Designing a minibinder against a Segetibacter antitoxin

The target is the antitoxin of a type II RES/Xre toxin-antitoxin system from Segetibacter sp. 3557_3.

Target sequence: MKSIETLPHSVKTESQTLDIIALLKEGISYSNFDKIYRELPLTLADWASFLGTTTRTLQRWKKADAVLPSLSAERIVEIFQLYKLGVEVLGADGFKKWLHSNVEALGGKQPIEFLSNSQGINLVRTKLGRIQHGILA

Starting binder sequence: MSIDEELDELERLINEFLKLKKNGSSSKEEVIKSFKKVMKKMRYLYQNVKDPKQRKRLYALIFKLWYDGGGDLDEFMKYYDQ

Computed backbone of the complex, before any changes:
């Protein structure tokens, strides 16, 4: 089983896609999630919001080392991949600052406000991908 | 030119681009040309800067371009690939 933290920021091959599908089907324990939580500068409240739950529920899952709901696991993978892309493009400090900035291209809203659903995550990912394309091309 | 001098030049190019973009009398062709100069220098530095302090400065300039350039920067990216 591959761990979340080893996933690339983008999926380029069928094999990588199958690895993610297998990871999500096996489930993500809280201890596996905790590795991501410790790596990324996001608060527990941020994660509760992204996962559509409460900090109390997350703390309960931590105590039990619960396997997280499948929708939560999908969101964790999406957020982790977005973060790796953001760090690659803007650096760790720059991406953190950007997430909390009022961005005109997003209607003056903060990118972090978009991370509670896949449509919003994809929008933010698209903005970062355009910057990456220009830098790497 | 040293990396610090290249970073100074990138900052100058970004400021020129943002100024041209704000100027209502600047032609679209002039603004696109300026943007291409920014992206060429930025791409070079992105690939070549290794020193953590210089890299941090580079990221701040990338952030500045995308933050101050606003929503229409995505439009200029389309012309960059042509």
């Amino acid at each position: 089983m591959k761990s979340i933290e080893t996933l690339p920021h983008s999926v380029k091959t069928e094999s990588q896609t199958l690895d993610i599908i297998a990871l999500l089907k096996e489930g993500i324990s809280y201890s596996n999630f905790d590795k991501i939580y410790r790596e990324l500068p996001l608060t527990l409240a941020d994660w509760a919001s992204f996962l559509g739950t409460t900090t109390r529920t997350l703390q309960r899952w931590k105590k039990a080392d619960a396997v997280l709901p499948s929708l939560s696991a999908e969101r964790i993978v999406e957020i982790f991949q977005l973060y790796k892309l953001g760090v690659e493009v803007l650096g760790a400090d720059g991406f953190k600052k950007w997430l909390h900035s009022n961005v005109e291209a997003l209607g003056g809203k903060q990118p972090i406000e978009f991370l509670s659903n896949s449509q919003g995550i994809n929008l933010v990912r698209t903005k970062l991908g355009r910057i990456q394309h220009g830098i790497l091309a | 030119m040293s990396i610090d001098e290249e970073l100074d030049e990138l900052e100058r190019l970004i400021n020129e681009f943002l100024k041209l973009k704000k100027n209502g009398s600047s032609s679209k062709e002039e603004v696109i040309k300026s943007f291409k100069k920014v992206m060429k220098k930025m791409r070079y530095l992105y690939q070549n800067v290794k020193d953590p302090k210089q890299r941090k400065r580079l990221y701040a300039l990338i952030f500045k371009l995308w933050y101050d350039g606003g929503g229409d920067l995505d439009e200029f990216m389309k012309y960059y690939d042509q």

Every structure and binding outcome here comes from prediction, and none has been measured.

Step 1. Problem: The starting binder, our current lead, has no reliable pose on the target, so its contacts are unknown. What happens with tryptophan in place of its Gln47 (helix 2) and methionine in place of its Tyr59 (helix 3)? Solution: Predicted binding is weaker. The pose remains uncertain, leaving no contacts to explain why, and both mutations are dropped.

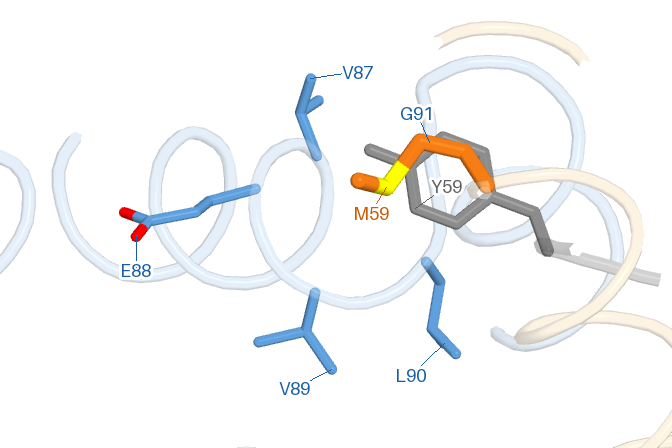
Methionine in place of Tyr59, with the old side chain gray, the new one orange and target residues Val87 to Gly91 blue. These views use one predicted model apiece and draw its polar contacts as dashes; some don't hold up in repeat predictions, and the text doesn't count them.

Step 2. Problem: Still without a dependable pose, how does the binder fare with histidine in place of Arg43 (helix 2) and alanine in place of Asp81 (a loop)? Solution: The pair is predicted to be harmless but no real help. His43 hydrogen-bonds to the backbone of target Ile135 and lies against Leu136, while Ala81 grazes target His133. A pose emerges, yet the current lead stays.

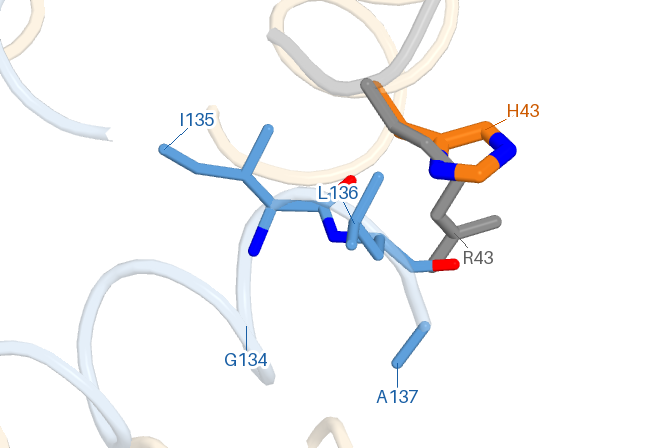
Histidine in place of Arg43, with target residues Gly134 to Ala137.

Step 3. Problem: What about methionine in place of Arg43 and tyrosine in place of Met77 (helix 4), neither of which has known contacts? Solution: This variant underperforms in silico and is set aside. It finds no trustworthy pose, so the cause is unclear.

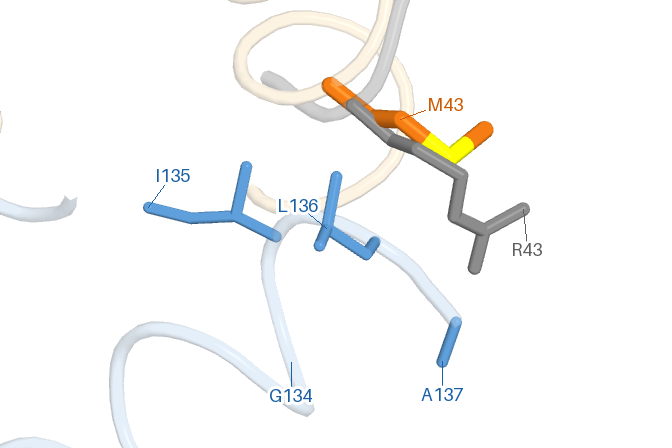
Methionine in place of Arg43, with target residues Gly134 to Ala137.

Step 4. Problem: Contacts are likewise unknown for Tyr59 and the loop residue Leu73. What follows from histidine in place of Tyr59 and phenylalanine in place of Leu73? Solution: A predicted gain makes this the current lead. His59 hydrogen-bonds to the backbone of target Glu88 and rests on Leu90 and Gly91, while Phe73 meets target Ile131. A polar anchor and a hydrophobic one may together settle the pose, though their shares cannot be separated.

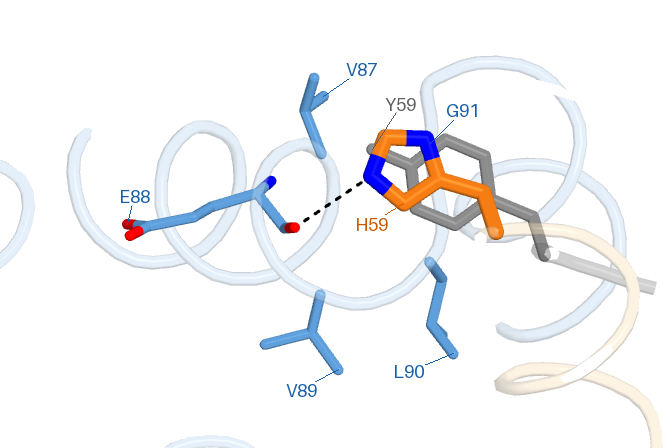
Histidine in place of Tyr59, with target residues Val87 to Gly91.

Step 5. Problem: Tyr46, on binder helix 2, touches target Glu88, Ile135 and Leu136 and hydrogen-bonds to the Glu88 backbone. What does phenylalanine in place of Tyr46 do? Solution: Predicted binding is stronger, and the mutation is kept. The ring retains all three neighbors, although the hydrogen bond goes and binder Phe63 leaves target Gly94. In this largely hydrophobic spot, burying a hydroxyl may cost more than its bond repays.

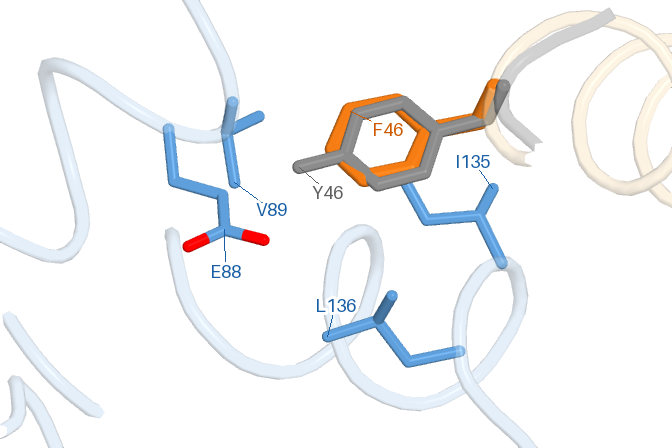
Phenylalanine in place of Tyr46, with target Glu88, Val89, Ile135 and Leu136.

Step 6. Problem: On binder helix 2, Lys28 has no lasting target contact and Met42 leans on target Ile135. How do glutamate in place of Lys28 and isoleucine in place of Met42 fare? Solution: They bring a predicted loss and are discarded. Glu28 stays clear of the target and Ile42 still reaches Ile135, but two links vanish: binder Gly70 to target Ala105, and binder Asp72 to target Lys127. The branched isoleucine may shift how the binder sits.

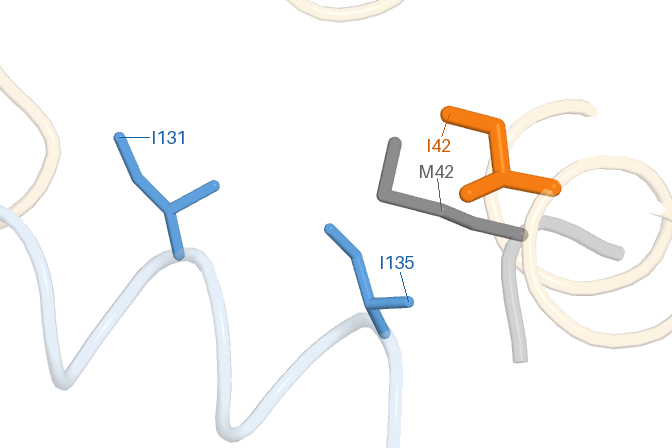
Isoleucine in place of Met42, with target Ile131 and Ile135.

Step 7. Problem: Binder Arg12 (helix 1) has no regular partner on the target, and Met77 lies along target Arg130. What comes of lysine in place of Arg12 and glutamate in place of Met77? Solution: The combination is predicted to be harmful and is not kept. Lys12 makes no lasting contact, while Glu77 forms a salt bridge with Arg130. However, binder Trp66 loses target Val103 and binder Phe73 loses target Ile131, which may outweigh the new polar contacts.

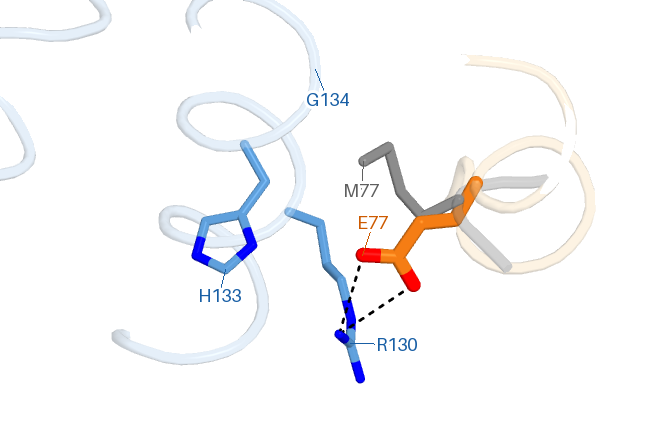
Glutamate in place of Met77, with target Arg130, His133 and Gly134.

Step 8. Problem: Binder Gln47 brushes target Ile135; on helix 3, Ala60 has no stable contact and Tyr67 touches target Ser101. What happens with histidine in place of Gln47, glutamate in place of Ala60 and glutamine in place of Tyr67? Solution: The variant outperforms in silico and becomes the current lead. His47 settles on target Leu136, Glu60 remains free, and Gln67 hydrogen-bonds to Ser101 and the Asn102 backbone. Some contacts are traded elsewhere. An amide plausibly suits this polar target loop, but the three mutations share the credit.

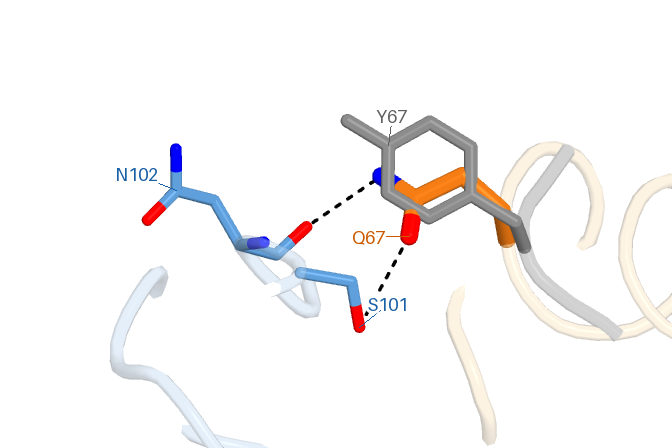
Glutamine in place of Tyr67, with target Ser101 and Asn102.

Step 9. Problem: Trp66, on binder helix 3, spans target Trp98, Val103, Lys127, Leu128 and Ile131, and Met77 still touches target Arg130. What about isoleucine in place of Trp66 with glutamate in place of Met77? Solution: The pair is predicted to be helpful and is carried forward. Ile66 keeps only Ile131, while Glu77 makes a salt bridge with Arg130 and a hydrogen bond with target His133. Binder Phe63 regains target Leu90. Glu77 accompanied a predicted loss in step 7, so context seems to matter; perhaps the smaller Ile66 lets the helices seat better.

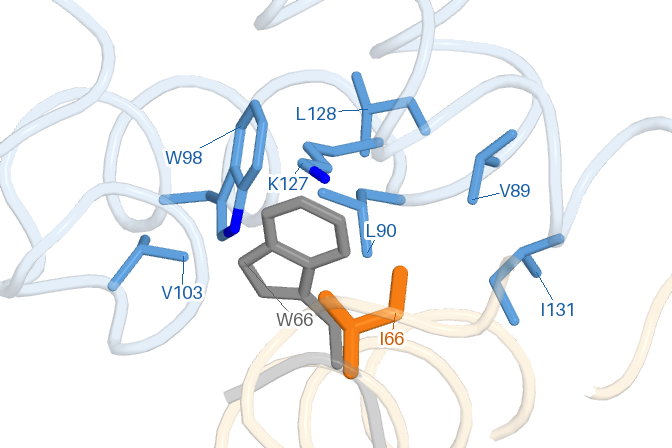
Isoleucine in place of Trp66, with target residues including Trp98, Val103, Lys127, Leu128 and Ile131.

Step 10. Problem: Binder Phe46 now sits against target Glu88 and Ile135. What is the effect of leucine in place of Phe46? Solution: Predicted binding is much weaker, so Phe46 stays. Leucine holds Ile135 but loses Glu88, and new contacts between binder Gln67 and target Trp98 do not compensate. Hydrophobicity alone seems insufficient, as it may take a ring to span both target helices.

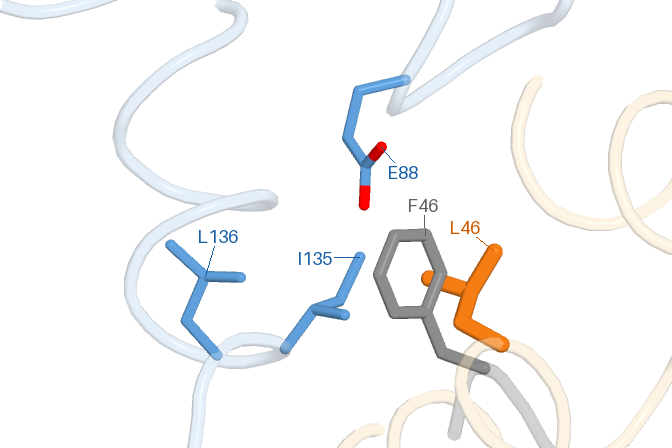
Leucine in place of Phe46, with target Glu88, Ile135 and Leu136.

Step 11. Problem: Binder Met39 (helix 2) touches target Gly134, His47 touches target Leu136, and the loop residue Asp72 forms a salt bridge with target Lys127. How do phenylalanine in place of Met39, tyrosine in place of His47 and glutamate in place of Asp72 fare? Solution: The predicted loss is large, and none is kept. Phe39 adds target Ile131 and Tyr47 retains Leu136, but Glu72 disengages, leaving Lys127 to binder Asp74. Binder Gly70 also loses its backbone bond to target Ala105. Disturbing the loop may be the cost, though no mutation is isolated.

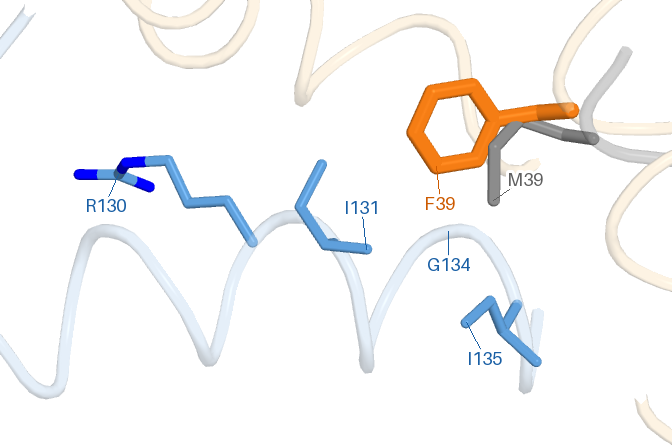
Phenylalanine in place of Met39, with target Arg130, Ile131, Gly134 and Ile135.

Step 12. Problem: Binder Met39 and His47 rest on target Gly134 and Leu136, and Glu77 grips target Arg130 and His133. What follows from histidine in place of Met39, methionine in place of His47 and histidine in place of Glu77? Solution: The trio underperforms in silico, and the current lead stands. His39 hydrogen-bonds to the His133 backbone, Met47 only skims target Ile135, and His77 touches Arg130 without a salt bridge. Losing the negative charge beside an arginine probably contributes.

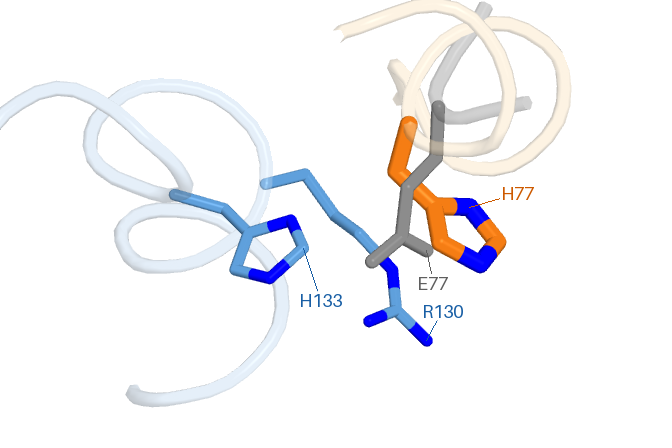
Histidine in place of Glu77, with target Arg130 and His133.

Step 13. Problem: Binder Asp72 pairs with target Lys127, while Asp81 just reaches target Ala137. What happens with leucine in place of Asp72 and arginine in place of Asp81? Solution: These mutations are predicted to be very harmful and are dropped. Arg81 hydrogen-bonds to target His133, but binder Glu77 loses its own bond there. Leu72 finds no partner, and binder Gly70 again parts from target Ala105. As in step 11, the loop may depend on its short acidic residue.

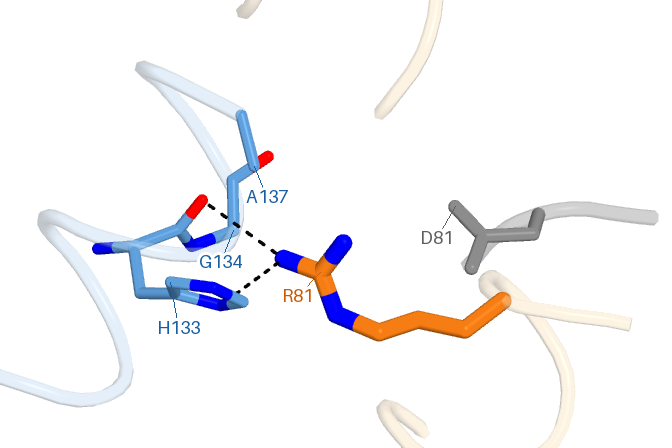
Arginine in place of Asp81, with target His133, Gly134 and Ala137 and the old binder overlaid on the new pose.

Step 14. Problem: Binder Phe46 contacts target Glu88 and Ile135, His47 contacts target Leu136, and Ile62 (helix 3) covers target Val89 and Leu90. What about glycine in place of Phe46, methionine in place of His47 and threonine in place of Ile62? Solution: Predicted binding is weaker, and the variant is set aside. Gly46 scarcely meets Ile135, Met47 loses touch, and Thr62 keeps only Leu90. Reduced hydrophobic packing is the likely cause, though the contacts do not clearly explain why this costs less than Leu46 alone.

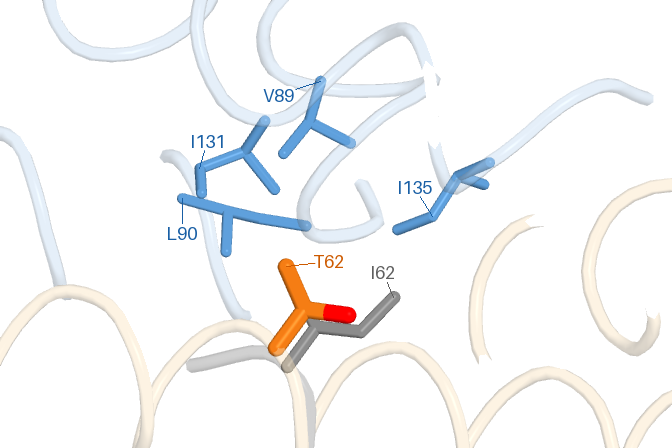
Threonine in place of Ile62, with target Val89, Leu90, Ile131 and Ile135.

Step 15. Problem: Binder Gln67 hydrogen-bonds to the backbone of target Asn102. What does phenylalanine in place of Gln67 do? Solution: It causes a large predicted loss, so Gln67 remains. The ring lies against target Ser101 but cannot make the hydrogen bond. With nothing else mutated, this suggests that the target loop prefers a polar partner here.

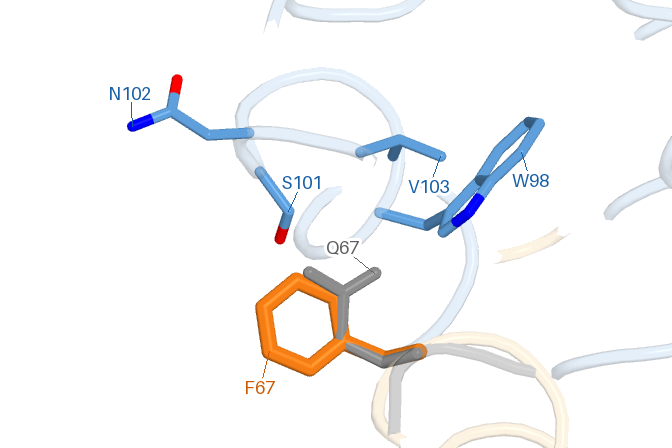
Phenylalanine in place of Gln67, with target Trp98, Ser101, Asn102 and Val103.

Step 16. Problem: In the binder loop, Gly70 bonds backbone to backbone with target Ala105, and Gly71 lightly touches target Val103, Ala105 and Lys127. How do tryptophan in place of Gly70 and leucine in place of Gly71 fare? Solution: The design underperforms badly in silico and is discarded. Trp70 meets Ala105 without the bond, Leu71 has no steady contact, and binder Asp72 loses its salt bridge with Lys127. The glycines probably permit a close turn that bulky residues cannot follow.

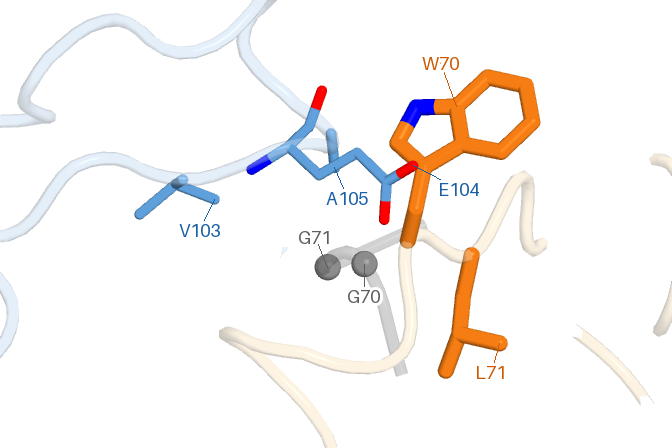
Tryptophan in place of Gly70 and leucine in place of Gly71, with target Val103, Glu104 and Ala105.

Step 17. Problem: Binder Gln67 bonds to the target's Asn102 backbone, and Phe73 rests on target Ile131. What comes of phenylalanine in place of Gln67 together with leucine in place of Phe73? Solution: Predicted binding is far weaker, and neither is kept. Phe67 again touches target Ser101, Leu73 lets go of Ile131, and binder Ile62 and Phe63 leave target Leu90. Since Phe67 alone gives a large predicted loss, the share due to Leu73 is uncertain.

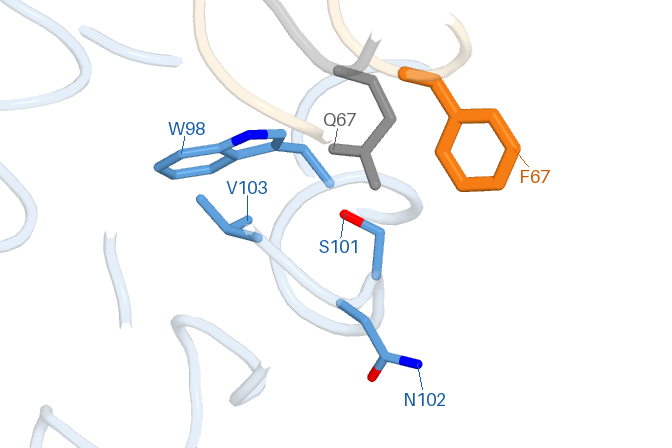
Phenylalanine in place of Gln67, with target Trp98, Ser101, Asn102 and Val103.

The best design overall comes from step 9. It carries Phe46, His47, His59, Glu60, Ile66, Gln67, Phe73 and Glu77, has a confidently modelled interface, and far outperforms the start in silico.

Final binder sequence: MSIDEELDELERLINEFLKLKKNGSSSKEEVIKSFKKVMKKMRYLFHNVKDPKQRKRLHELIFKLIQDGGGDFDEFEKYYDQ

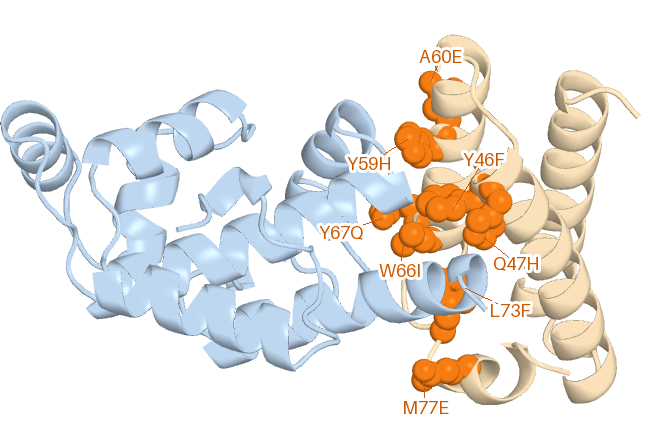
The whole final complex, with the target pale blue, the binder pale orange and side chains that differ from the start as orange spheres.

What does this target want? The predictions favor a hydrophobic center: binder Met42 and Phe46 on target Ile135, Ile62 and Phe63 on target Leu90, and Ile66 and Phe73 on target Ile131. At binder position 46, phenylalanine is favored over both tyrosine and leucine.

Around that center, the predictions favor well-placed polar partners. Binder Arg43, His59 and Gln67 bond to the target backbone at Gly134, Glu88 and Asn102, respectively. Acidic residues answer the target's positive charges, with Asp72 facing Lys127 and Asp74 and Glu77 facing Arg130, while binder Tyr80 bonds to the Arg130 backbone.

The clearest things to avoid, judged from single mutations, are leucine at binder position 46 and phenylalanine at 67. Combined mutations also argue against enlarging Gly70 and Gly71 or replacing Asp72, in the loop that the predictions favor keeping close to target Ala105 and Lys127.